Student: The target is aspartate 1-decarboxylase: MMRTLFKSKIHRATVTQADLHYVGSVTVDAALMEAADLLPGELVHIVDIDNGARLETYVIEGERGSGVIGINGAAAHLVHPGDLVILISYAQVDDAEARAFVPRVVHVDADNRIVALGSDASAPVPGSRTERSPQAVVAGG

The starting nanobody is: EVQLVESGGGLVQAGESLRLSCAASGSNLSDAPVGWYRQPPGKQREGVAAILRSSKKFYAESVKGRFAISKANAKNTVYLQMNSLRPEDTAVYYCKVQEYGVLYWGQGTQVTVSS

Predicted structure:
Amino acid sequence: MMRTLFKSKIHRATVTQADLHYVGSVTVDAALMEAADLLPGELVHIVDIDNGARLETYVIEGERGSGVIGINGAAAHLVHPGDLVILISYAQVDDAEARAFVPRVVHVDADNRIVALGSDASAPVPGSRTERSPQAVVAGG
Amino acid sequence: EVQLVESGGGLVQAGESLRLSCAASGSNLSDAPVGWYRQPPGKQREGVAAILRSSKKFYAESVKGRFAISKANAKNTVYLQMNSLRPEDTAVYYCKVQEYGVLYWGQGTQVTVSS
């Protein structure tokens, strides 16, 4: 039996460009793709935190280290530069492997640089003064 | 706590200009992505302009060449200069700030453009 499991997410990244003139896709910094185990052409789900829009598209490799999250095509009417988004990928995993499967969680800063890698989908945004954990409060802010 | 206060809205005639201001407290805008959004009557909130942390600016296609976003870091304030206003620019305008993956919105300021 195969299960569809959460494979990875890039949590609350900032959209850096939107262009109606490109074929529908999302351009993602290659370093983020690598951390999130995303291949060029891979299906990704996008959730826009600013307005609640949800869509799916495929990933195009962007310049490594640029922080690019580029929304291409008609989705640019809904997802704007400056919006926070979550990029989510899923995997088909057999039942035995699924019971030990560990997802990848990529946390980024406002420049879309990686600030934490983990496996806990419920982890708060690192450094948030509003989304606190006991450890974040101890960190002074 | 982060608070955002918009001002500068009002009733104007088509072709006139307005300057919106958004004063922030509890957050330092110099390092934060900031933006202006608007909600036209009976429609969903839409993006108008943004300044990313890289300082790159973005404008919605409908306002390019007419609107200009800026920020004054010494005053912790974001501005939206709105020129050549049209009746379709009528909306409640909101400023937005990101802080560590969390969005903060102002309460909004009404802009009404009569023909």

Tutor: Every complex we discuss is a model, and every binding outcome is a prediction drawn from it, not a measurement.

Student: Numbering straight along each chain, the first round gives the binder A50->M, R53->Y and K56->S, all in CDR2. What happens?

Tutor: The calculation disfavors them. Binder R53 originally rests against target A110 and forms a salt bridge with target D111, while A50 and K56 contribute little. Tyrosine cannot supply that charge, which may matter, but the variant has no reliable pose to check.

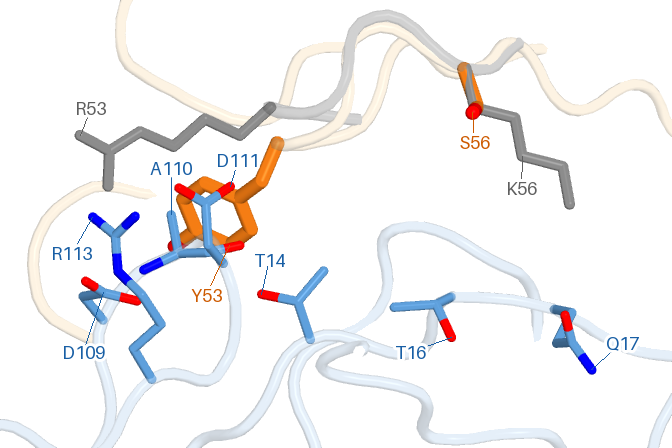
R53->Y and K56->S, overlaid on the earlier pose near target T16, Q17, A110 and D111, with old side chains gray, new ones orange and target residues blue. These views use one predicted model apiece and draw its polar contacts as dashes; the text follows the consensus of the predictions, so the two can differ.

Student: What about R53->S, with G101->W and V102->D in CDR3?

Tutor: This set is predicted to weaken binding, and its placement is uncertain. It again removes the binder's positive charge beside target D111. It also puts a bulky ring at G101, whose backbone hydrogen-bonds to target R12, and a charge at V102, which only grazes the target. Their effects cannot be separated.

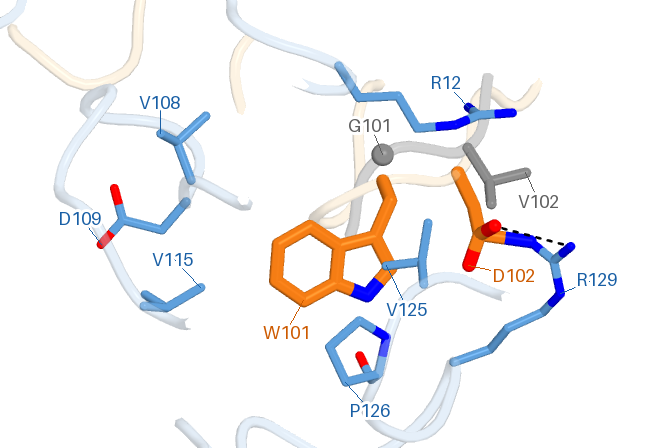
G101->W and V102->D near target R12, D109, V125 and R129.

Student: And K96->R alone, in CDR3?

Tutor: It comes out behind in the prediction. The binder's lysine forms a salt bridge with target D50 and a hydrogen bond to the backbone of target G82. Arginine keeps the charge, so its larger, flatter tip may suit the site less well, though no dependable pose shows why.

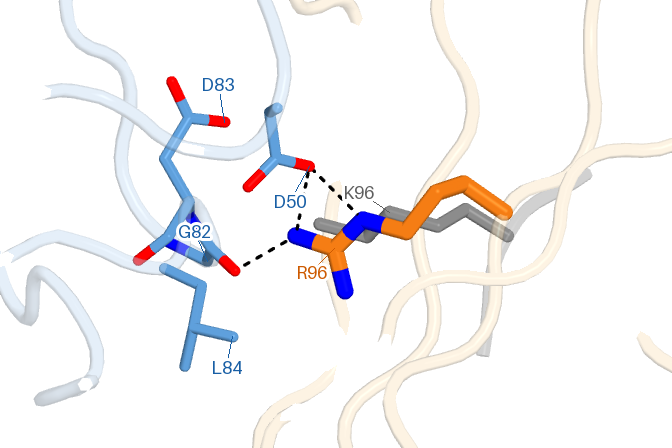
K96->R beside target D50, G82, D83 and L84.

Student: Suppose K96->S is paired with L52->F in CDR2.

Tutor: The predicted effect is negative. Serine is too short and lacks the charge to replace lysine's salt bridge, while phenylalanine enlarges a binder residue already lying against target T16. Either could hurt, and the model cannot place this variant confidently. The starting design remains the baseline.

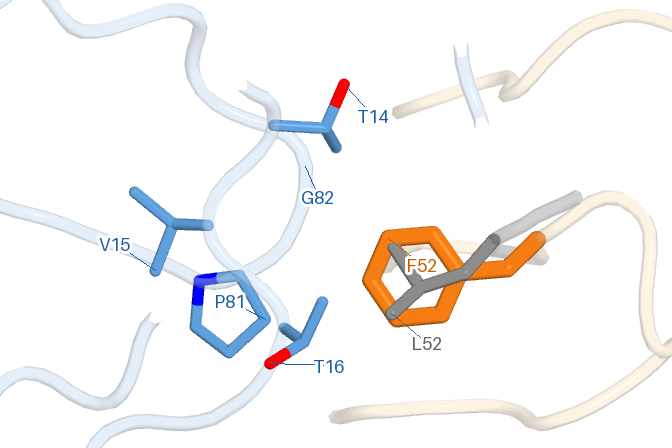
L52->F, overlaid on the earlier pose near target T14, T16, P81 and G82.

Student: What does P33->V do in CDR1?

Tutor: It is strongly favored by the calculation and becomes the baseline. Proline lies against target A110, whereas valine meets target G82. In the framework, binder Y37 trades its hydrogen bond to target D50 for one to target N51 and packs against both, while binder L103 leaves target L84. Removing proline's ring may let the binder settle differently, so the gain need not come from valine's own contact.

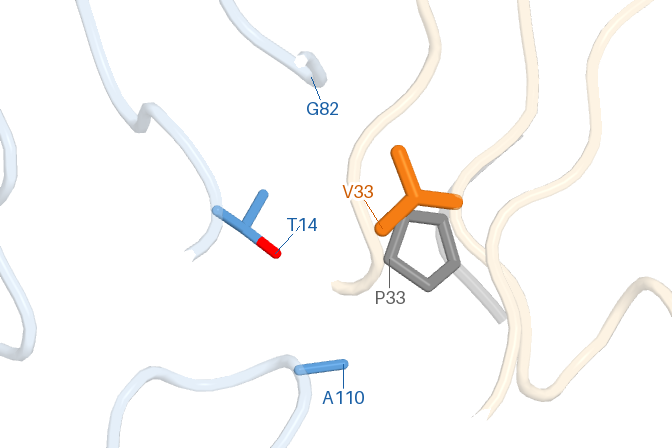
P33->V among target T14, G82 and A110.

Student: Next come F58->W in CDR2 and Q98->I in CDR3.

Tutor: The pair is predicted to strengthen binding, and both carry forward. Phenylalanine covers target P81, and the broader tryptophan reaches target H80 too. Isoleucine gives up glutamine's hydrogen bond to target T14 but packs against target D83 as well as L84. Better nonpolar packing plausibly outweighs the losses, which include binder E99's salt bridge to target R129.

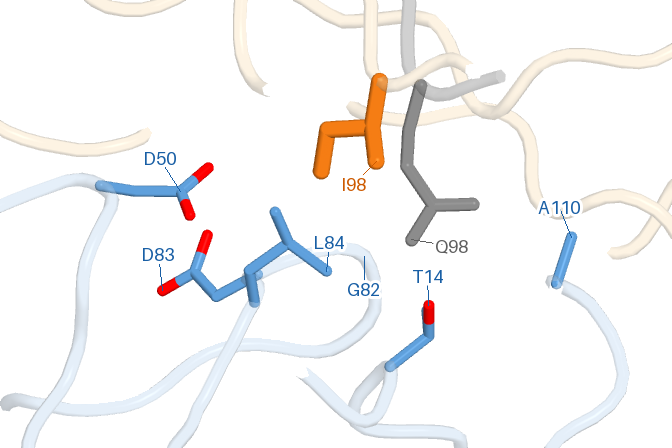
Q98->I near target T14, D83 and L84.

Student: What if that isoleucine is trimmed, I98->V?

Tutor: Predicted binding is essentially unchanged. Valine still touches target L84 but no longer reaches D83, suggesting that the latter contact is dispensable. The baseline keeps isoleucine.

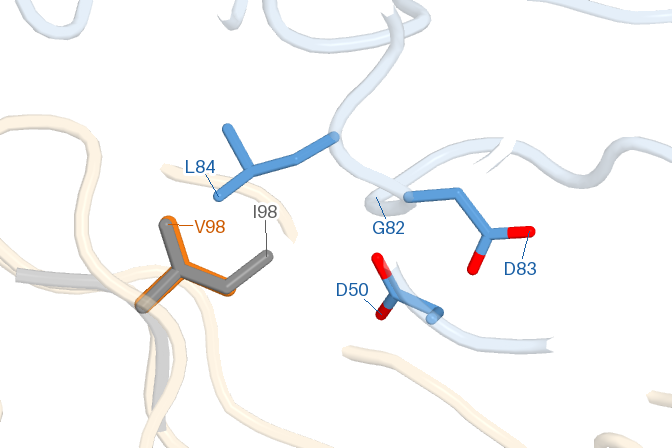
I98->V beside target D83 and L84.

Student: How do A50->L and, in CDR3, L103->S fare?

Tutor: They come out far behind in the prediction, with no trustworthy pose. Binder L103 lies against target I49 and D50, and a small polar serine would probably lose that packing. Binder A50 just brushes target P81 and G82, so leucine might also crowd that spot.

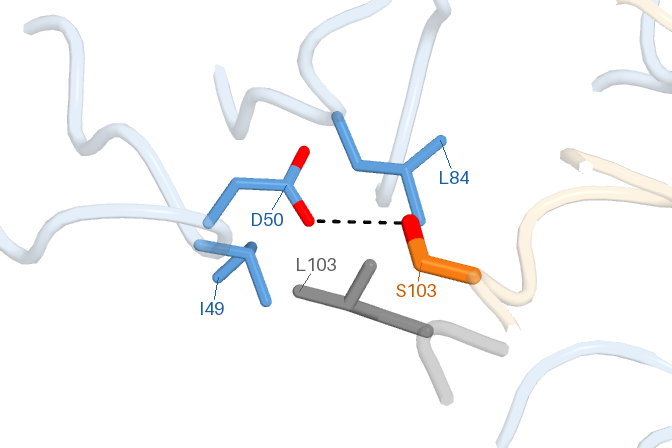
L103->S near target I49, D50 and L84.

Student: And W58->R together with I98->D?

Tutor: That variant is expected to be a much weaker binder. The model finds no settled arrangement, but both mutations put charges where the binder has nonpolar packing. Arginine replaces the ring over target H80 and P81, and aspartate would face hydrophobic L84 and acidic D83 on the target, a likely mismatch.

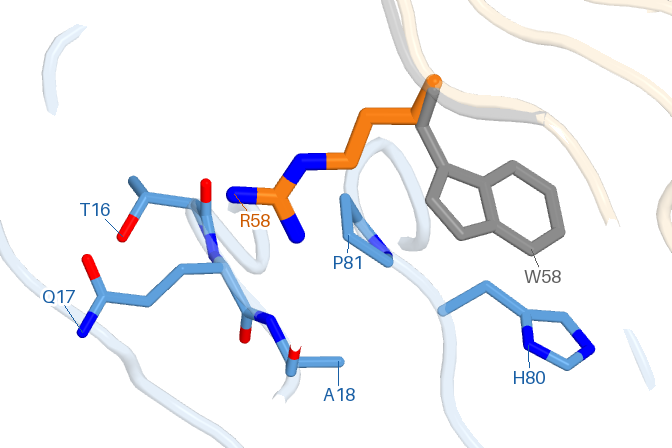
W58->R, overlaid on the earlier pose near target T16, H80 and P81.

Student: What happens with R53->G by itself?

Tutor: The calculation strongly disfavors it. Glycine hardly reaches target D111, so the salt bridge disappears, along with the packing on target A110. Binder Y37 also loses its hydrogen bond to target N51. This lone mutation suggests that the arginine helps hold the wider interface in position.

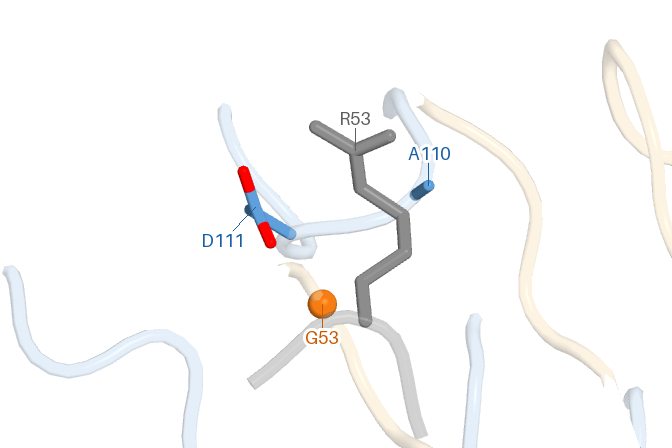
R53->G beside target A110 and D111.

Student: Now take K56->V with V102->D.

Tutor: The predicted effect is positive, and this becomes the baseline. At binder position 56, lysine only skims target T16 and Q17, and valine makes no lasting contact. At 102, valine barely reaches the target, but aspartate hydrogen-bonds to target S128, T130 and the backbone of R129. Binder E99 also regains its salt bridge to R129. A carboxylate suits such hydroxyl and backbone donors, so it is the likelier contributor, although it is not isolated. Its appearance in the second round's losing set evidently did not rule it out.

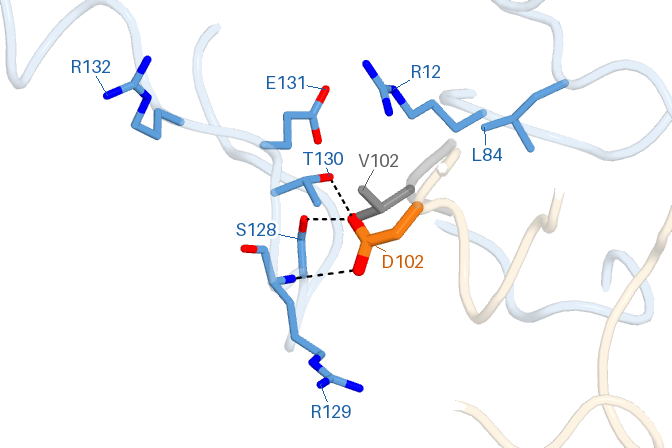
V102->D beside target S128, R129 and T130.

Student: What about S55->G and V56->R in CDR2, plus G101->T?

Tutor: Together they come out ahead in the prediction, and all join the baseline. Binder position 55 stays clear of the target either way. Arginine at 56 reaches the backbone of target T16 with a hydrogen bond that valine cannot offer. Threonine at 101 keeps the backbone bond to target R12 and adds packing on target D109 and V125. Its neighbor, binder Y100, gains a hydrogen bond to the backbone of target P126 and contact with G127. The gain may be shared between the two loops.

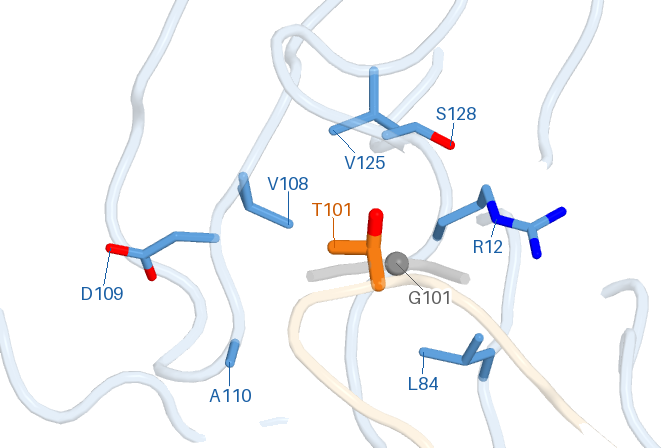
G101->T among target R12, D109 and V125.

Student: Then R56->W with D102->N?

Tutor: They are predicted to weaken binding. Tryptophan exchanges the bond to target T16 for packing on target P81. Asparagine preserves the hydrogen bonds to target S128, R129 and T130, but lacks the charge that may reinforce them. Binder Y100 and T101 also lose packing on target G127 and D109, respectively. Neither mutation can be singled out.

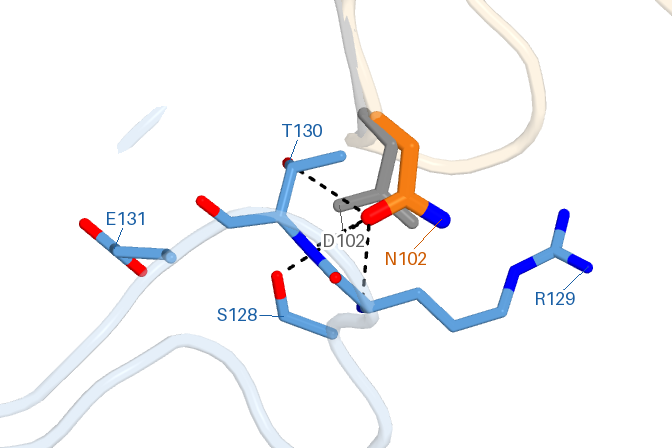
D102->N beside target S128, R129 and T130.

Student: How about A50->L with Y100->E in CDR3?

Tutor: The predicted effect is strongly negative, and the pose is unresolved. Binder Y100 spreads across target D109, V125, G127 and S128 while bonding to the P126 backbone. Glutamate lacks that broad ring and brings negative charge near D109. Leucine replaces an alanine that scarcely meets target P81, and may add to the damage.

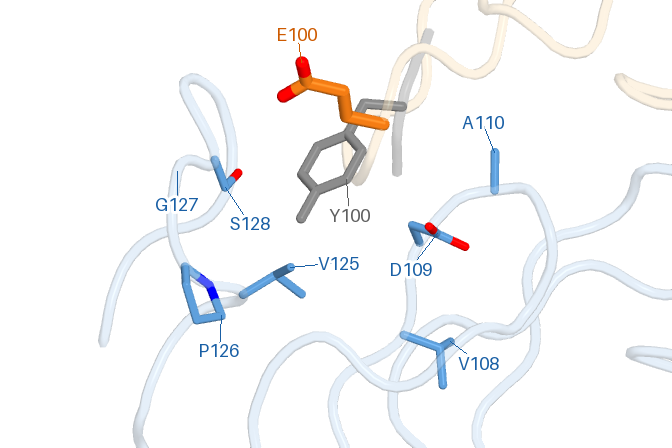
Y100->E near target D109, V125, P126, G127 and S128.

Student: And Y100->L combined with K96->R?

Tutor: This is expected to be a far weaker binder. Arginine here keeps lysine's salt bridges to target D50 and D83 and its bond to G82. Leucine, however, holds none of tyrosine's contacts, and binder D102 loses its bond to the backbone of target T130. That suggests hydrophobicity alone is insufficient at 100, although K96->R was also disfavored on its own.

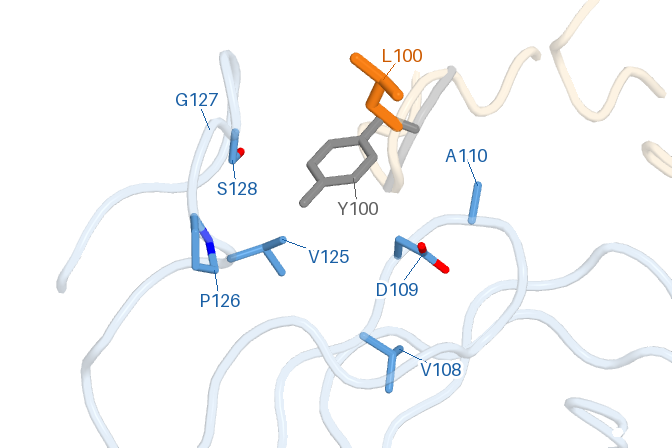
Y100->L near target D109, V125, P126, G127 and S128.

Student: What do R53->T and Y100->G give?

Tutor: They fall well behind in the prediction. Threonine still touches target A110 and hydrogen-bonds to target D111, but forms no salt bridge. Glycine makes a backbone hydrogen bond with A110 while losing all the ring's packing, and binder Y37 separates from target N51. The new bonds apparently cannot replace the charge and the aromatic surface.

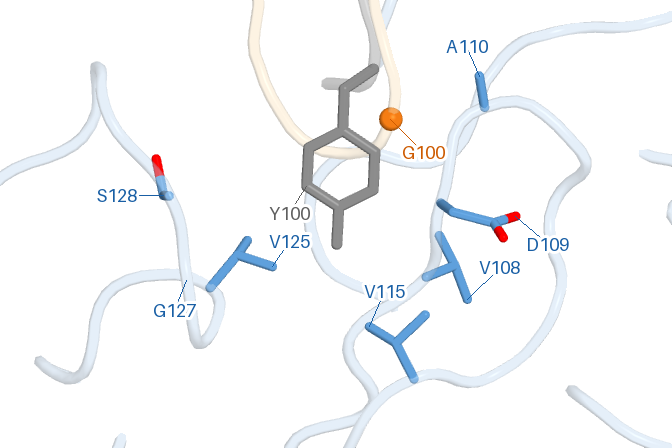
Y100->G near target D109, A110, V125 and G127.

Student: And R53->N, R56->I and Y100->E together?

Tutor: The calculation heavily disfavors them, so the baseline stands. Asparagine reduces the salt bridge with target D111 to a hydrogen bond, and isoleucine loses the link to target T16. Glutamate bonds through its backbone to target A110 but leaves tyrosine's patch uncovered. Binder V33 shifts from target G82 to T14, and binder Y37 from target N51 to D50, hinting that the whole nanobody sits differently.

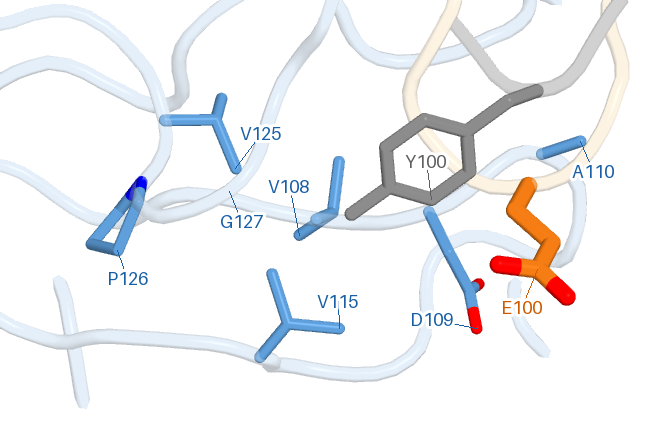
Y100->E near target D109, A110, V125 and P126.

Student: Which design is best overall?

Tutor: The one from round twelve, carrying P33->V, S55->G, K56->R, F58->W, Q98->I, G101->T and V102->D. It is predicted to bind far more strongly than the start, with a confidently modeled interface.

Its sequence is: EVQLVESGGGLVQAGESLRLSCAASGSNLSDAVVGWYRQPPGKQREGVAAILRSGRKWYAESVKGRFAISKANAKNTVYLQMNSLRPEDTAVYYCKVIEYTDLYWGQGTQVTVSS

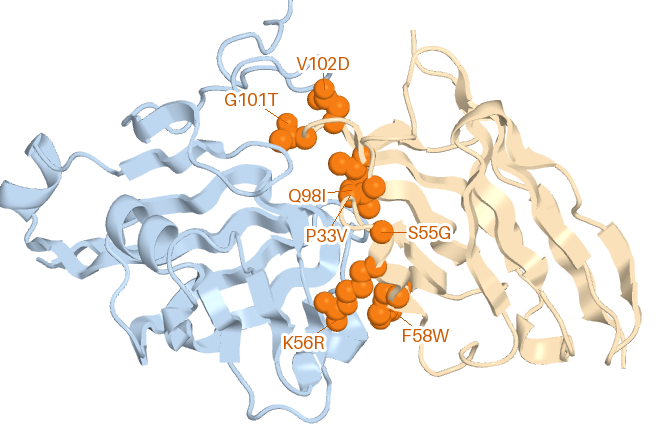
The final complex, with the target pale blue, the binder pale orange and side chains that differ from the start as orange spheres.

Student: So what does this target want from a binder?

Tutor: The predictions favor positive charges facing its acidic residues: binder R53 at target D111, and binder K96 at target D50 and D83. Along the target's loop from V125 to T130, they favor an aromatic Y100, a compact T101 and an acidic D102 on the binder, though the evidence there comes from combined mutations.

They also favor nonpolar packing: binder V33 on target G82, the clearest single gain, binder W58 on target H80 and P81, and isoleucine or valine at binder 98 on target L84. The best design keeps binder L103 against target I49, binder Y37 at target N51 and binder R56 bonded to target T16.

The calculations argue against removing R53, returning to proline at 33, or replacing K96, even with arginine. More tentatively, they discourage losing the ring at 100, enlarging A50, shrinking L103, or placing charges at binder positions 58 and 98.